Side-chain replacements in a nanobody against a transglutaminase family protein

The nanobody covered a surface made mostly of β-strands on a transglutaminase family protein from Pseudomonadota. This patch mixed nonpolar side chains with polar and charged ones, and it took in both ends of the target chain.

Target sequence: MLAIRHETIYRYTAPLTYTIQQLRLTPRHDAHQHIKAWDITTGGRCHAFIDAYGNASHTLTVNGRHNEVRIVAQGLVDVAPLYCGRLPARESLSPLVFTVPTGLTEPTDAVRQFASQHLGTGARSGALMALADAIRGSVMYQSGATGVTTTATDALRLGYGVCQDHAHLFLACCHSQDIPARYVSGYIHAGDTDHAESHAWVDVWVDDVDFSGWVSIDVTHAQFTGAMHCRLAIGRDYDSAAPVRGVRHGGGTETLTVRVDVASA

Starting nanobody: QLQLVETGGGLVKPGGSLRLSCVVSGFTISNYIMAWVRQAPGKELEWVSSINLYGTQKYYEDSVKGRFTISTDNAKNTLYLQMSSLKPEDTAVYYCARLDFDGDFKVYWGQGTQVTVSS

Structure prediction before any mutation:
């Protein structure tokens, strides 16, 4: 059982006339992951919908003059262990939807060469885990080294990045070989601390001898995901799976504060 | 000062109905996620149902979906669990709980009310 509190605060140096945010802050529900309690509190109107990837989503609209937008998602989620990262069968979309690169996951020649060196042929769990380890070794984790528009190739060339860049590079490598792979946003509880960050990782379609299906891999930690990973949204890249993403009119300079607390309950 | 007091438990036959109430004091229920949790004899605690702030989201354990309904009356500062089509497996002590996520995760419990489903 994971107890989660995720607070996002946007502050502005001048008032806004309105804010529109897309929220993907509802944990996914399946045989692996069960919501026991969940709340999303905002200062505006939320309109719930299910997006094209099956994510429980909201459009947040804040009207009237304001200089702050505060979003709090919190609750309890029961997450079962996975055997070698294997996800339950749940088919609303063909895996082939997740073979098409985006601008962020474009497989350039540099990415294709990296993929061929570390992935080899075939979509096997062992080869994909070796790819994750190679990415971790080639793109050193460093907060603030990259931005939301950094591509997989940019991160590979820079040699620094965060979980988003690790995920995008993994996707780009998989897409270079027509292996279905998708971006996952969520939370992680790292060991015995009560403090953890929002996180990003990947699902990849594997063809092992005894299993064909989605396998979930935490590229940053070079491990299969498990009971310490809470899934929020899936998508093709950061833009389609980000927990909070939106637009505004006015407001001057924006300051973003994010606090995420994940604890075992 | 903070109190959660459960009432409405008792003995009922299979197929019967009960309504549990939890009257709280020392806090406002619409500021917190509220839950019902039960413990059957010799078993671990089981999360039965929860309700978010303002009652816009409600969650139920699979075994009680369609039979149990969680609700609040904010004017009375009271949480309810309407139970229908009761089964012997529903026999447990039922606790009212306030979930607190600000700082360390904490749960504030009531003393519980006994529900016994028996022929």
């Amino acid at each position: 059982m994971l107890a989660i509190r995720h607070e996002t605060i946007y502050r502005y140096t001048a008032p806004l006339t309105y804010t529109i945010q897309q929220l993907r802050l509802t944990p996914r529900h399946d045989a692996h992951q069960h919501i026991k309690a969940w709340d999303i509190t905002t200062g505006g109107r939320c309109h719930a919908f299910i997006d094209a990837y099956g994510n429980a989503s909201h459009t947040l609209t804040v009207n009237g003059r304001h200089n702050e937008v505060r979003i709090v998602a919190q609750g309890l989620v029961d997450v079962a262990p996975l055997y070698c990262g294997r996800l339950p069968a749940r088919e609303s979309l063909s895996p082939l939807v997740f073979t098409v690169p985006t601008g962020l996951t474009e497989p350039t020649d540099a990415v294709r060469q990296f993929a061929s060196q570390h992935l080899g042929t075939g979509a096997r769990s062992g080869a994909l885990m070796a790819l994750a380890d190679a990415i971790r070794g080639s793109v050193m984790y460093q907060s603030g080294a990259t931005g939301v528009t950094t591509t997989a190739t940019d991160a590979l060339r820079l040699g620094y990045g965060v979980c988003q860049d690790h995920a995008h590079l993994f996707l780009a490598c998989c897409h270079s070989q027509d292996i279905p792979a998708r971006y996952v946003s969520g939370y992680i509880h790292a060991g015995d601390t009560d403090h953890a960050e929002s996180h990003a990782w990947v699902d990849v379609w594997v063809d092992d001898v005894d299993f064909s299906g989605w396998v979930s891999i935490d590229v940053t930690h070079a491990q299969f995901t498990g009971a310490m990973h809470c899934r929020l949204a899936i998508g093709r890249d950061y833009d389609s799976a980000a927990p909070v993403r939106g637009v505004r009119h006015g407001g001057g300079t924006e300051t973003l504060t994010v606090r995420v607390d994940v604890a075992s309950a | 000062q903070l109190q959660l007091v459960e009432t409405g438990g008792g003995l009922v036959k299979p197929g019967g109905s009960l309504r549990l109430s939890c009257v709280v004091s020392g806090f406002t229920i619409s500021n917190y996620i509220m839950a019902w949790v039960r413990q059957a004899p010799g078993k671990e605690l089981e999360w039965v149902s929860s309700i978010n702030l303002y009652g816009t989201q409600k969650y139920y354990e699979d075994s009680v979906k369609g039979r149990f309904t969680i609700s609040t009356d904010n004017a009375k500062n009271t949480l309810y669990l309407q139970m229908s089509s009761l089964k012997p497996e529903d026999t447990a002590v039922y606790y009212c709980a306030r979930l607190d996520f600000d700082g360390d995760f904490k749960v504030y419990w009531g003393q519980g009310t006994q529900v016994t489903v028996s022929s």

Residues are numbered sequentially along each chain, not by an antibody scheme. All structures and binding changes described here were computed, and none was measured.

In the starting model, the binder's CDR2 lay along target residues Ile35 to Asp39, while CDR3 covered the region around target Ala3 and Leu76. Each mutant was compared with the parent sequence, meaning the best design up to that point.

Under Phe101Leu, in CDR3, the predicted affinity moved sharply downward. The phenylalanine had rested against target Ala3, Arg5, Gln74, Gly75 and Leu76. The mutant could not be placed reliably, so its contacts were unknown, but leucine may have been too small to span that patch.

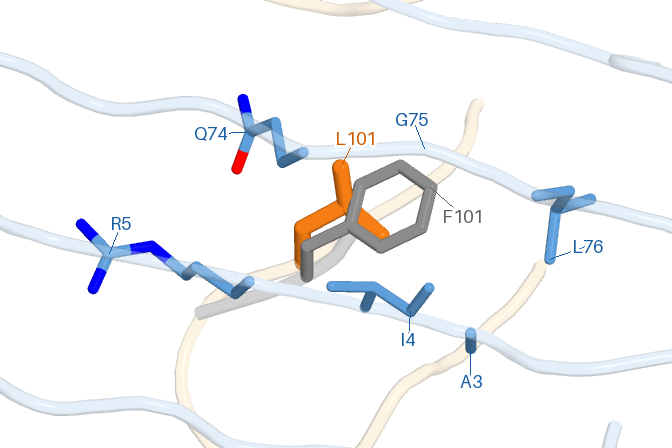
Phe101Leu laid onto the parent's pose near target Ala3, Arg5, Gln74 and Leu76, with the old side chain gray, the new one orange and target residues blue. Each close-up shows one of several predicted models, with close polar atoms joined by dashes; the text counts only contacts that most of the models share.

Between Gln57Ala, in CDR2, and the parent sequence, the advantage in predicted binding went to the mutant. Both glutamine and alanine only grazed target Trp38, so the contacts did not explain the gain. Ala57 was carried forward.

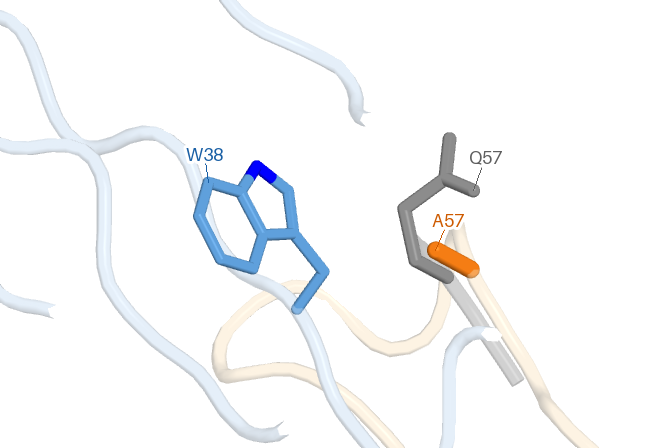
Gln57Ala beside target Trp38.

With Phe105Leu introduced in CDR3, the modelled affinity fell steeply. The original ring had lain against target Ala3, Leu76 and Ala265, a wholly nonpolar group well suited to a large hydrophobic side chain. No trustworthy pose emerged for the mutant, which left reduced coverage of this group as only a possible cause.

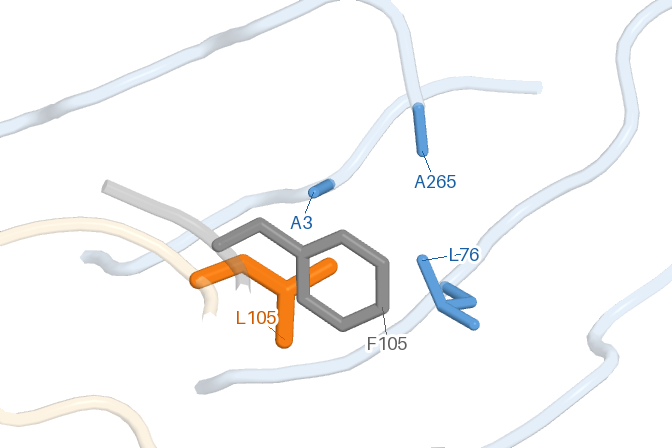
Phe105Leu laid onto the parent's pose, with target Ala3, Leu76 and Ala265.

Introduced into CDR2, Tyr59Leu gave a lower predicted affinity. Tyrosine had stretched along target Ile35, Lys36, Ala37 and Trp38. The mutant adopted a different pose, in which leucine met target Pro95 and Leu96 instead. The shift suggested that the broad ring had helped to locate the nanobody on the strand.

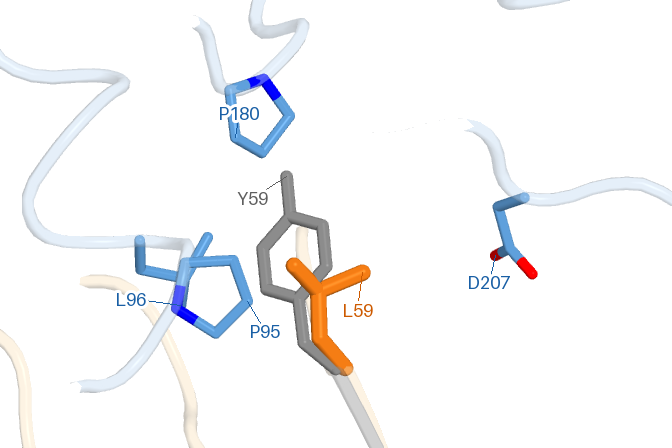
Tyr59Leu with the parent laid onto the mutant's pose, showing target Pro95, Leu96, Pro180 and Asp207.

Per the model, binding after Leu53Thr, also in CDR2, moved upward. Leucine had leaned on target Asp39 and hydrogen-bonded to it through the binder's backbone. Threonine kept those interactions and added a side-chain hydrogen bond to the same residue. Elsewhere, binder Tyr54 gained a hydrogen bond to the backbone of target Thr42, while binder Asn52 lost its hydrogen bond to Asp39 and binder Ile33 lost contact with target Trp38. A small hydroxyl-bearing residue probably suited the acidic neighbour better than a hydrocarbon did. Thr53 joined Ala57 in the parent sequence.

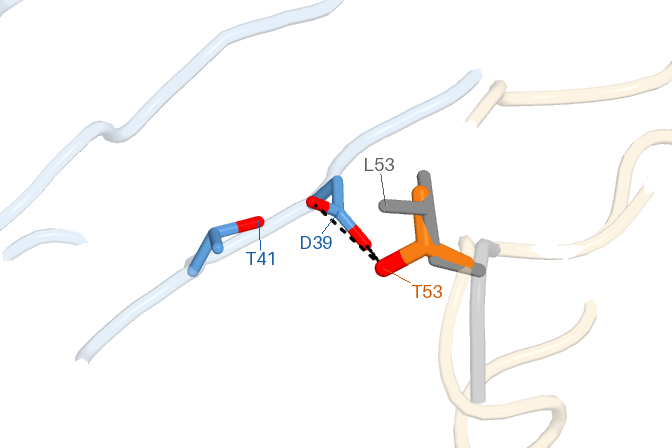
Leu53Thr beside target Asp39 and Thr41.

Under Thr53Ile, the computed affinity dropped a long way. The backbone hydrogen bond and the packing against target Asp39 survived, but the side-chain hydrogen bond disappeared, as did the bond from binder Tyr54 to target Thr42. Isoleucine is β-branched like threonine, so the comparison pointed to the hydroxyl, and perhaps the smaller size, as the useful feature.

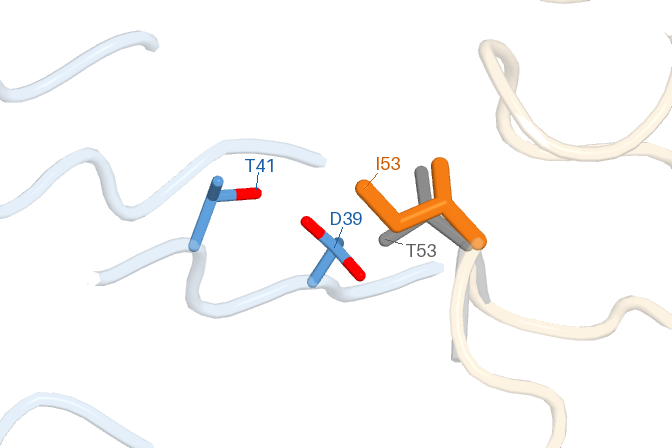
Thr53Ile beside target Asp39 and Thr41.

When Phe101Leu was set against the parent sequence that now held Thr53 and Ala57, predicted binding strongly favored the parent. This time the mutant could be placed. Leucine still reached target Ala3, Arg5, Gln74 and Gly75, but it fell short of Leu76. Binder Asp102 gained contact and a salt bridge with target Arg5, which apparently could not make up for the missing ring.

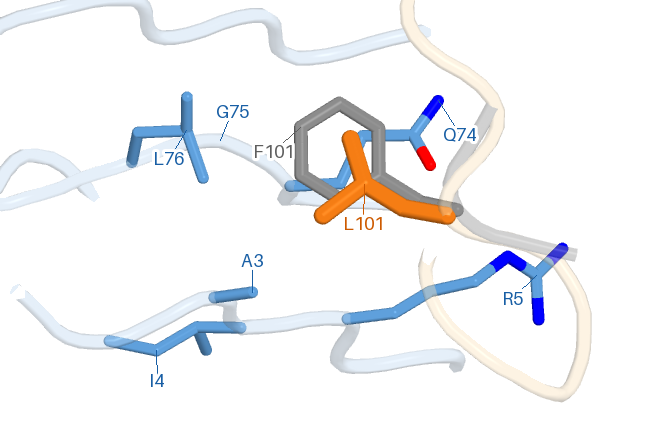
Phe101Leu among target Ala3, Ile4, Arg5, Gln74, Gly75 and Leu76.

With Tyr59Val introduced, the expected affinity for the target fell heavily. Valine stayed against target Ile35 and Lys36 but no longer extended to Ala37 or Trp38. Together with the leucine mutant, this suggested that hydrophobic character alone was insufficient and that the position needed the length and flat face of a ring.

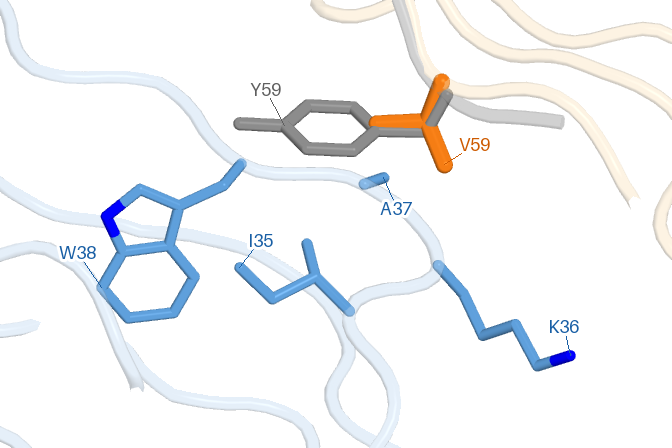
Tyr59Val alongside target Ile35, Lys36, Ala37 and Trp38.

Placed in the binder, Phe101Tyr gave a predicted affinity that was severely compromised. The model found no dependable arrangement to compare with the phenylalanine's seat between target Ala3 and Gln74 to Leu76. Tyrosine differs only by a hydroxyl, which may have lacked room or a polar partner there. Being aromatic was evidently not enough.

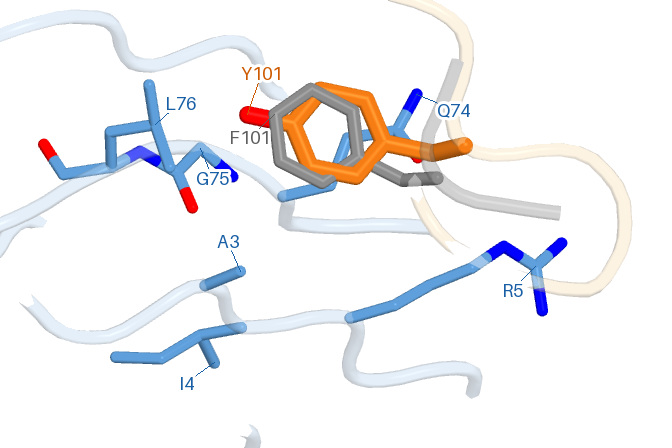
Phe101Tyr with target Ala3, Ile4, Arg5, Gln74, Gly75 and Leu76.

According to the model, binding after Tyr54Thr, in CDR2, stayed about level with that of the parent sequence. The tyrosine's hydrogen bond to the backbone of target Thr42 was lost, and threonine made only a glancing contact with target Asp39. That bond therefore seemed to contribute little. The parent sequence was retained.

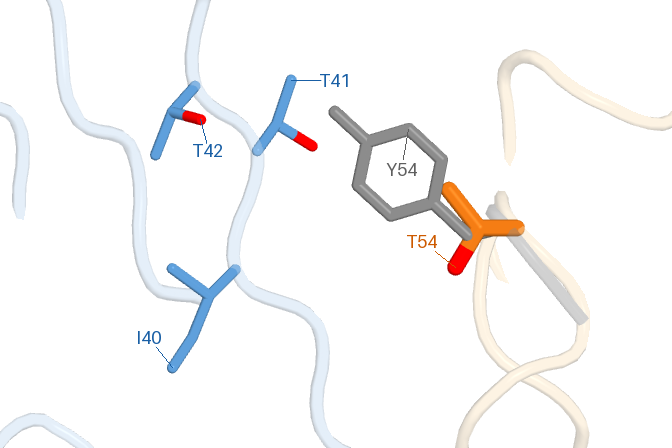
Tyr54Thr near target Ile40, Thr41 and Thr42.

Under Phe105Ala, the modelled affinity moved far downward. Where the ring had covered target Ala3, Leu76 and Ala265, the remaining methyl group scarcely reached Ala3. The likely cost was the loss of buried nonpolar surface.

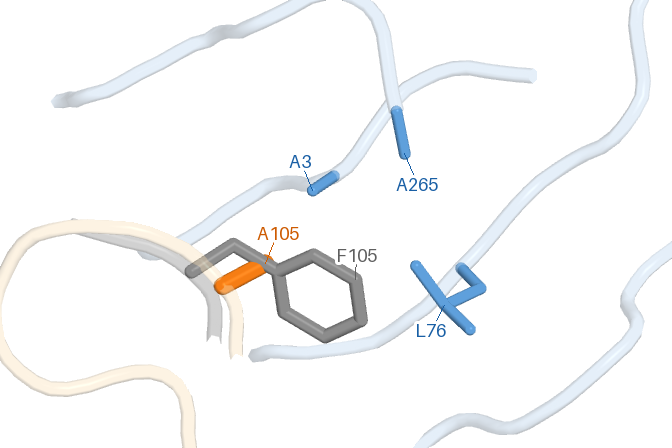
Phe105Ala facing target Ala3, Leu76 and Ala265.

In the comparison of Asn52Val, in CDR2, with the parent sequence, the parent held a large advantage in predicted binding. Both residues sat against target Asp39, but their neighbours behaved differently. Binder Thr53 lost its backbone hydrogen bond to Asp39, and binder Ile33 came away from target Asp39 and Gln74. In exchange, binder Tyr54 contacted and hydrogen-bonded to Asp39, and binder Tyr59 bonded to the backbone of target Trp38. The branched valine may have disturbed the seating of the loop more than these new bonds could offset.

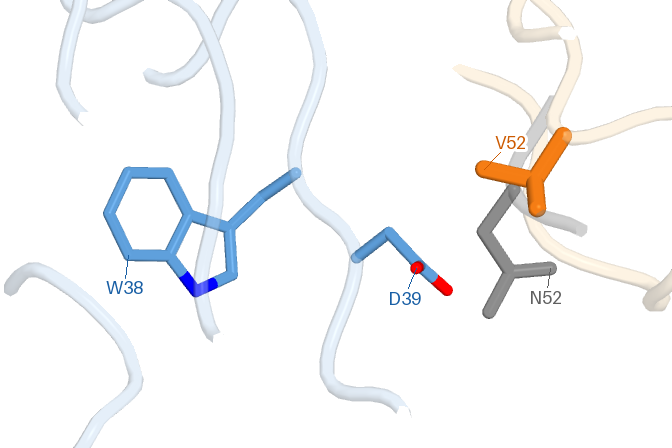
Asn52Val beside target Trp38 and Asp39.

With Leu99Ile introduced in CDR3, the computed affinity fell. Either side chain only brushed target Ala37 and Leu76, so the contacts offered no explanation. An effect of β-branching on the shape of the loop was one possibility.

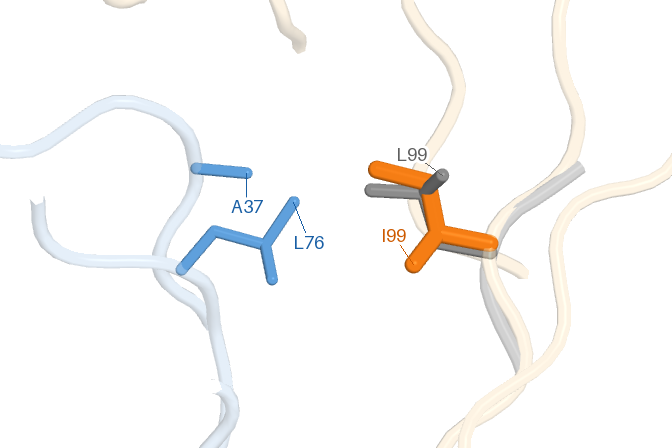
Leu99Ile near target Ala37 and Leu76.

Introduced into the parent sequence carrying Thr53 and Ala57, Phe105Leu gave a greatly reduced predicted affinity. A pose was available in this background, and it showed leucine keeping target Leu76 while losing Ala3 and Ala265. As with alanine, a smaller side chain appeared unable to bridge the whole nonpolar patch.

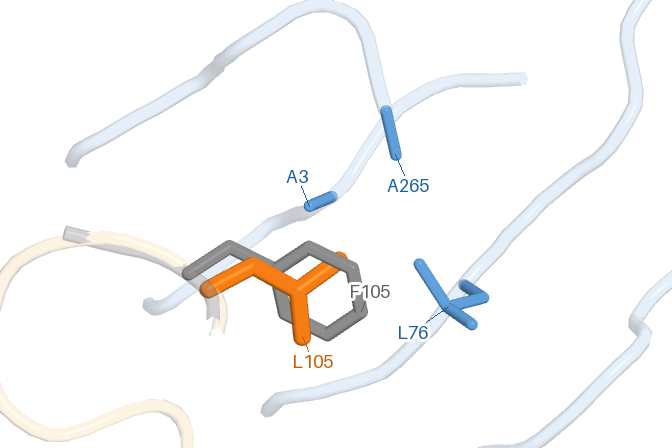
Phe105Leu facing target Ala3, Leu76 and Ala265.

Per the model, binding after Tyr54Asp moved far upward relative to the parent sequence. Aspartate gave up the hydrogen bond to the backbone of target Thr42 and only skimmed target Asp39. These contacts did not account for the gain, since threonine had shown the same pattern without benefit and neighbouring carboxylates would ordinarily repel. Longer-range electrostatics or a preferred CDR2 conformation might have been responsible. Asp54 was carried forward.

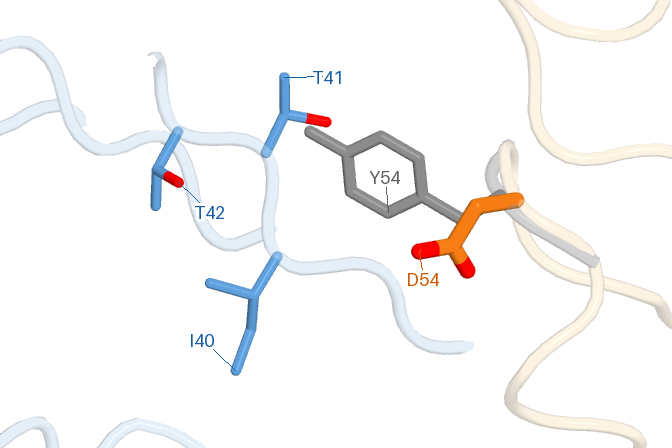
Tyr54Asp near target Ile40, Thr41 and Thr42.

Under Asn52Tyr, the expected affinity declined sharply. Asparagine had fitted against target Asp39, whereas the mutant's position on the target remained uncertain. Taken with the valine result, this suggested a site that suited a compact polar residue and accepted neither a branched hydrocarbon nor a bulky ring.

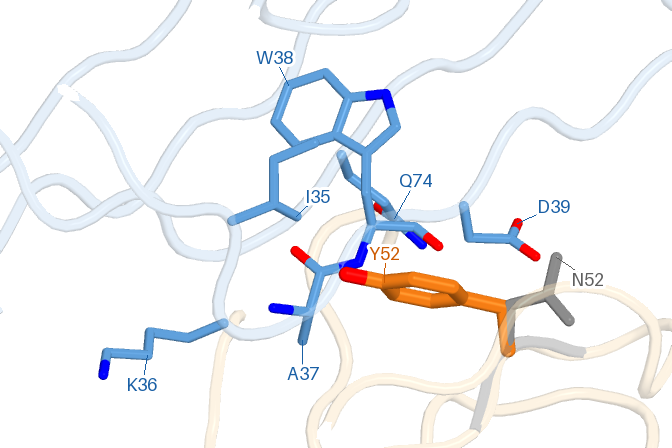
Asn52Tyr laid onto the parent's pose, with target Ile35 to Asp39 and Gln74.

The best design of the series was Leu53Thr + Tyr54Asp + Gln57Ala. It was predicted to bind far better than the starting nanobody, and its interface was modelled with confidence.

Final nanobody: QLQLVETGGGLVKPGGSLRLSCVVSGFTISNYIMAWVRQAPGKELEWVSSINTDGTAKYYEDSVKGRFTISTDNAKNTLYLQMSSLKPEDTAVYYCARLDFDGDFKVYWGQGTQVTVSS

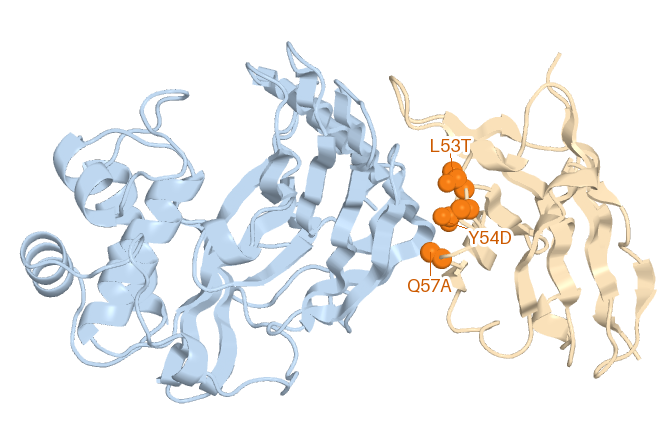
The whole final complex, with the target pale blue, the binder pale orange and the side chains from Leu53Thr + Tyr54Asp + Gln57Ala as orange spheres.

Overall, the predictions favored an interface carried by aromatic side chains. Binder Phe101 spanned target Ala3, Arg5 and Gln74 to Leu76, binder Phe105 covered target Ala3, Leu76 and Ala265, and binder Tyr59 lay along target Ile35 to Trp38. Around target Asp39, the preference was for small polar binder residues: asparagine at 52, a hydrogen-bonding threonine at 53 and aspartate at 54. Alanine was preferred to glutamine at 57 and leucine to isoleucine at 99, although, as at 54, the contacts did not show why.

Other binder residues supported the final interface but were never varied. Ile33 met target Asp39 and Gln74, framework Trp47 lay on target Met1 and Leu76, Ser50 hydrogen-bonded to the backbone of target Lys36, and framework Glu61 formed a salt bridge with that same lysine.

The predictions argued against aliphatic replacements for the rings at binder positions 59, 101 and 105, an added hydroxyl at 101, valine or tyrosine at 52, and leucine or isoleucine at 53. They favored keeping the strands fully covered by rings and meeting target Asp39 with compact polar side chains.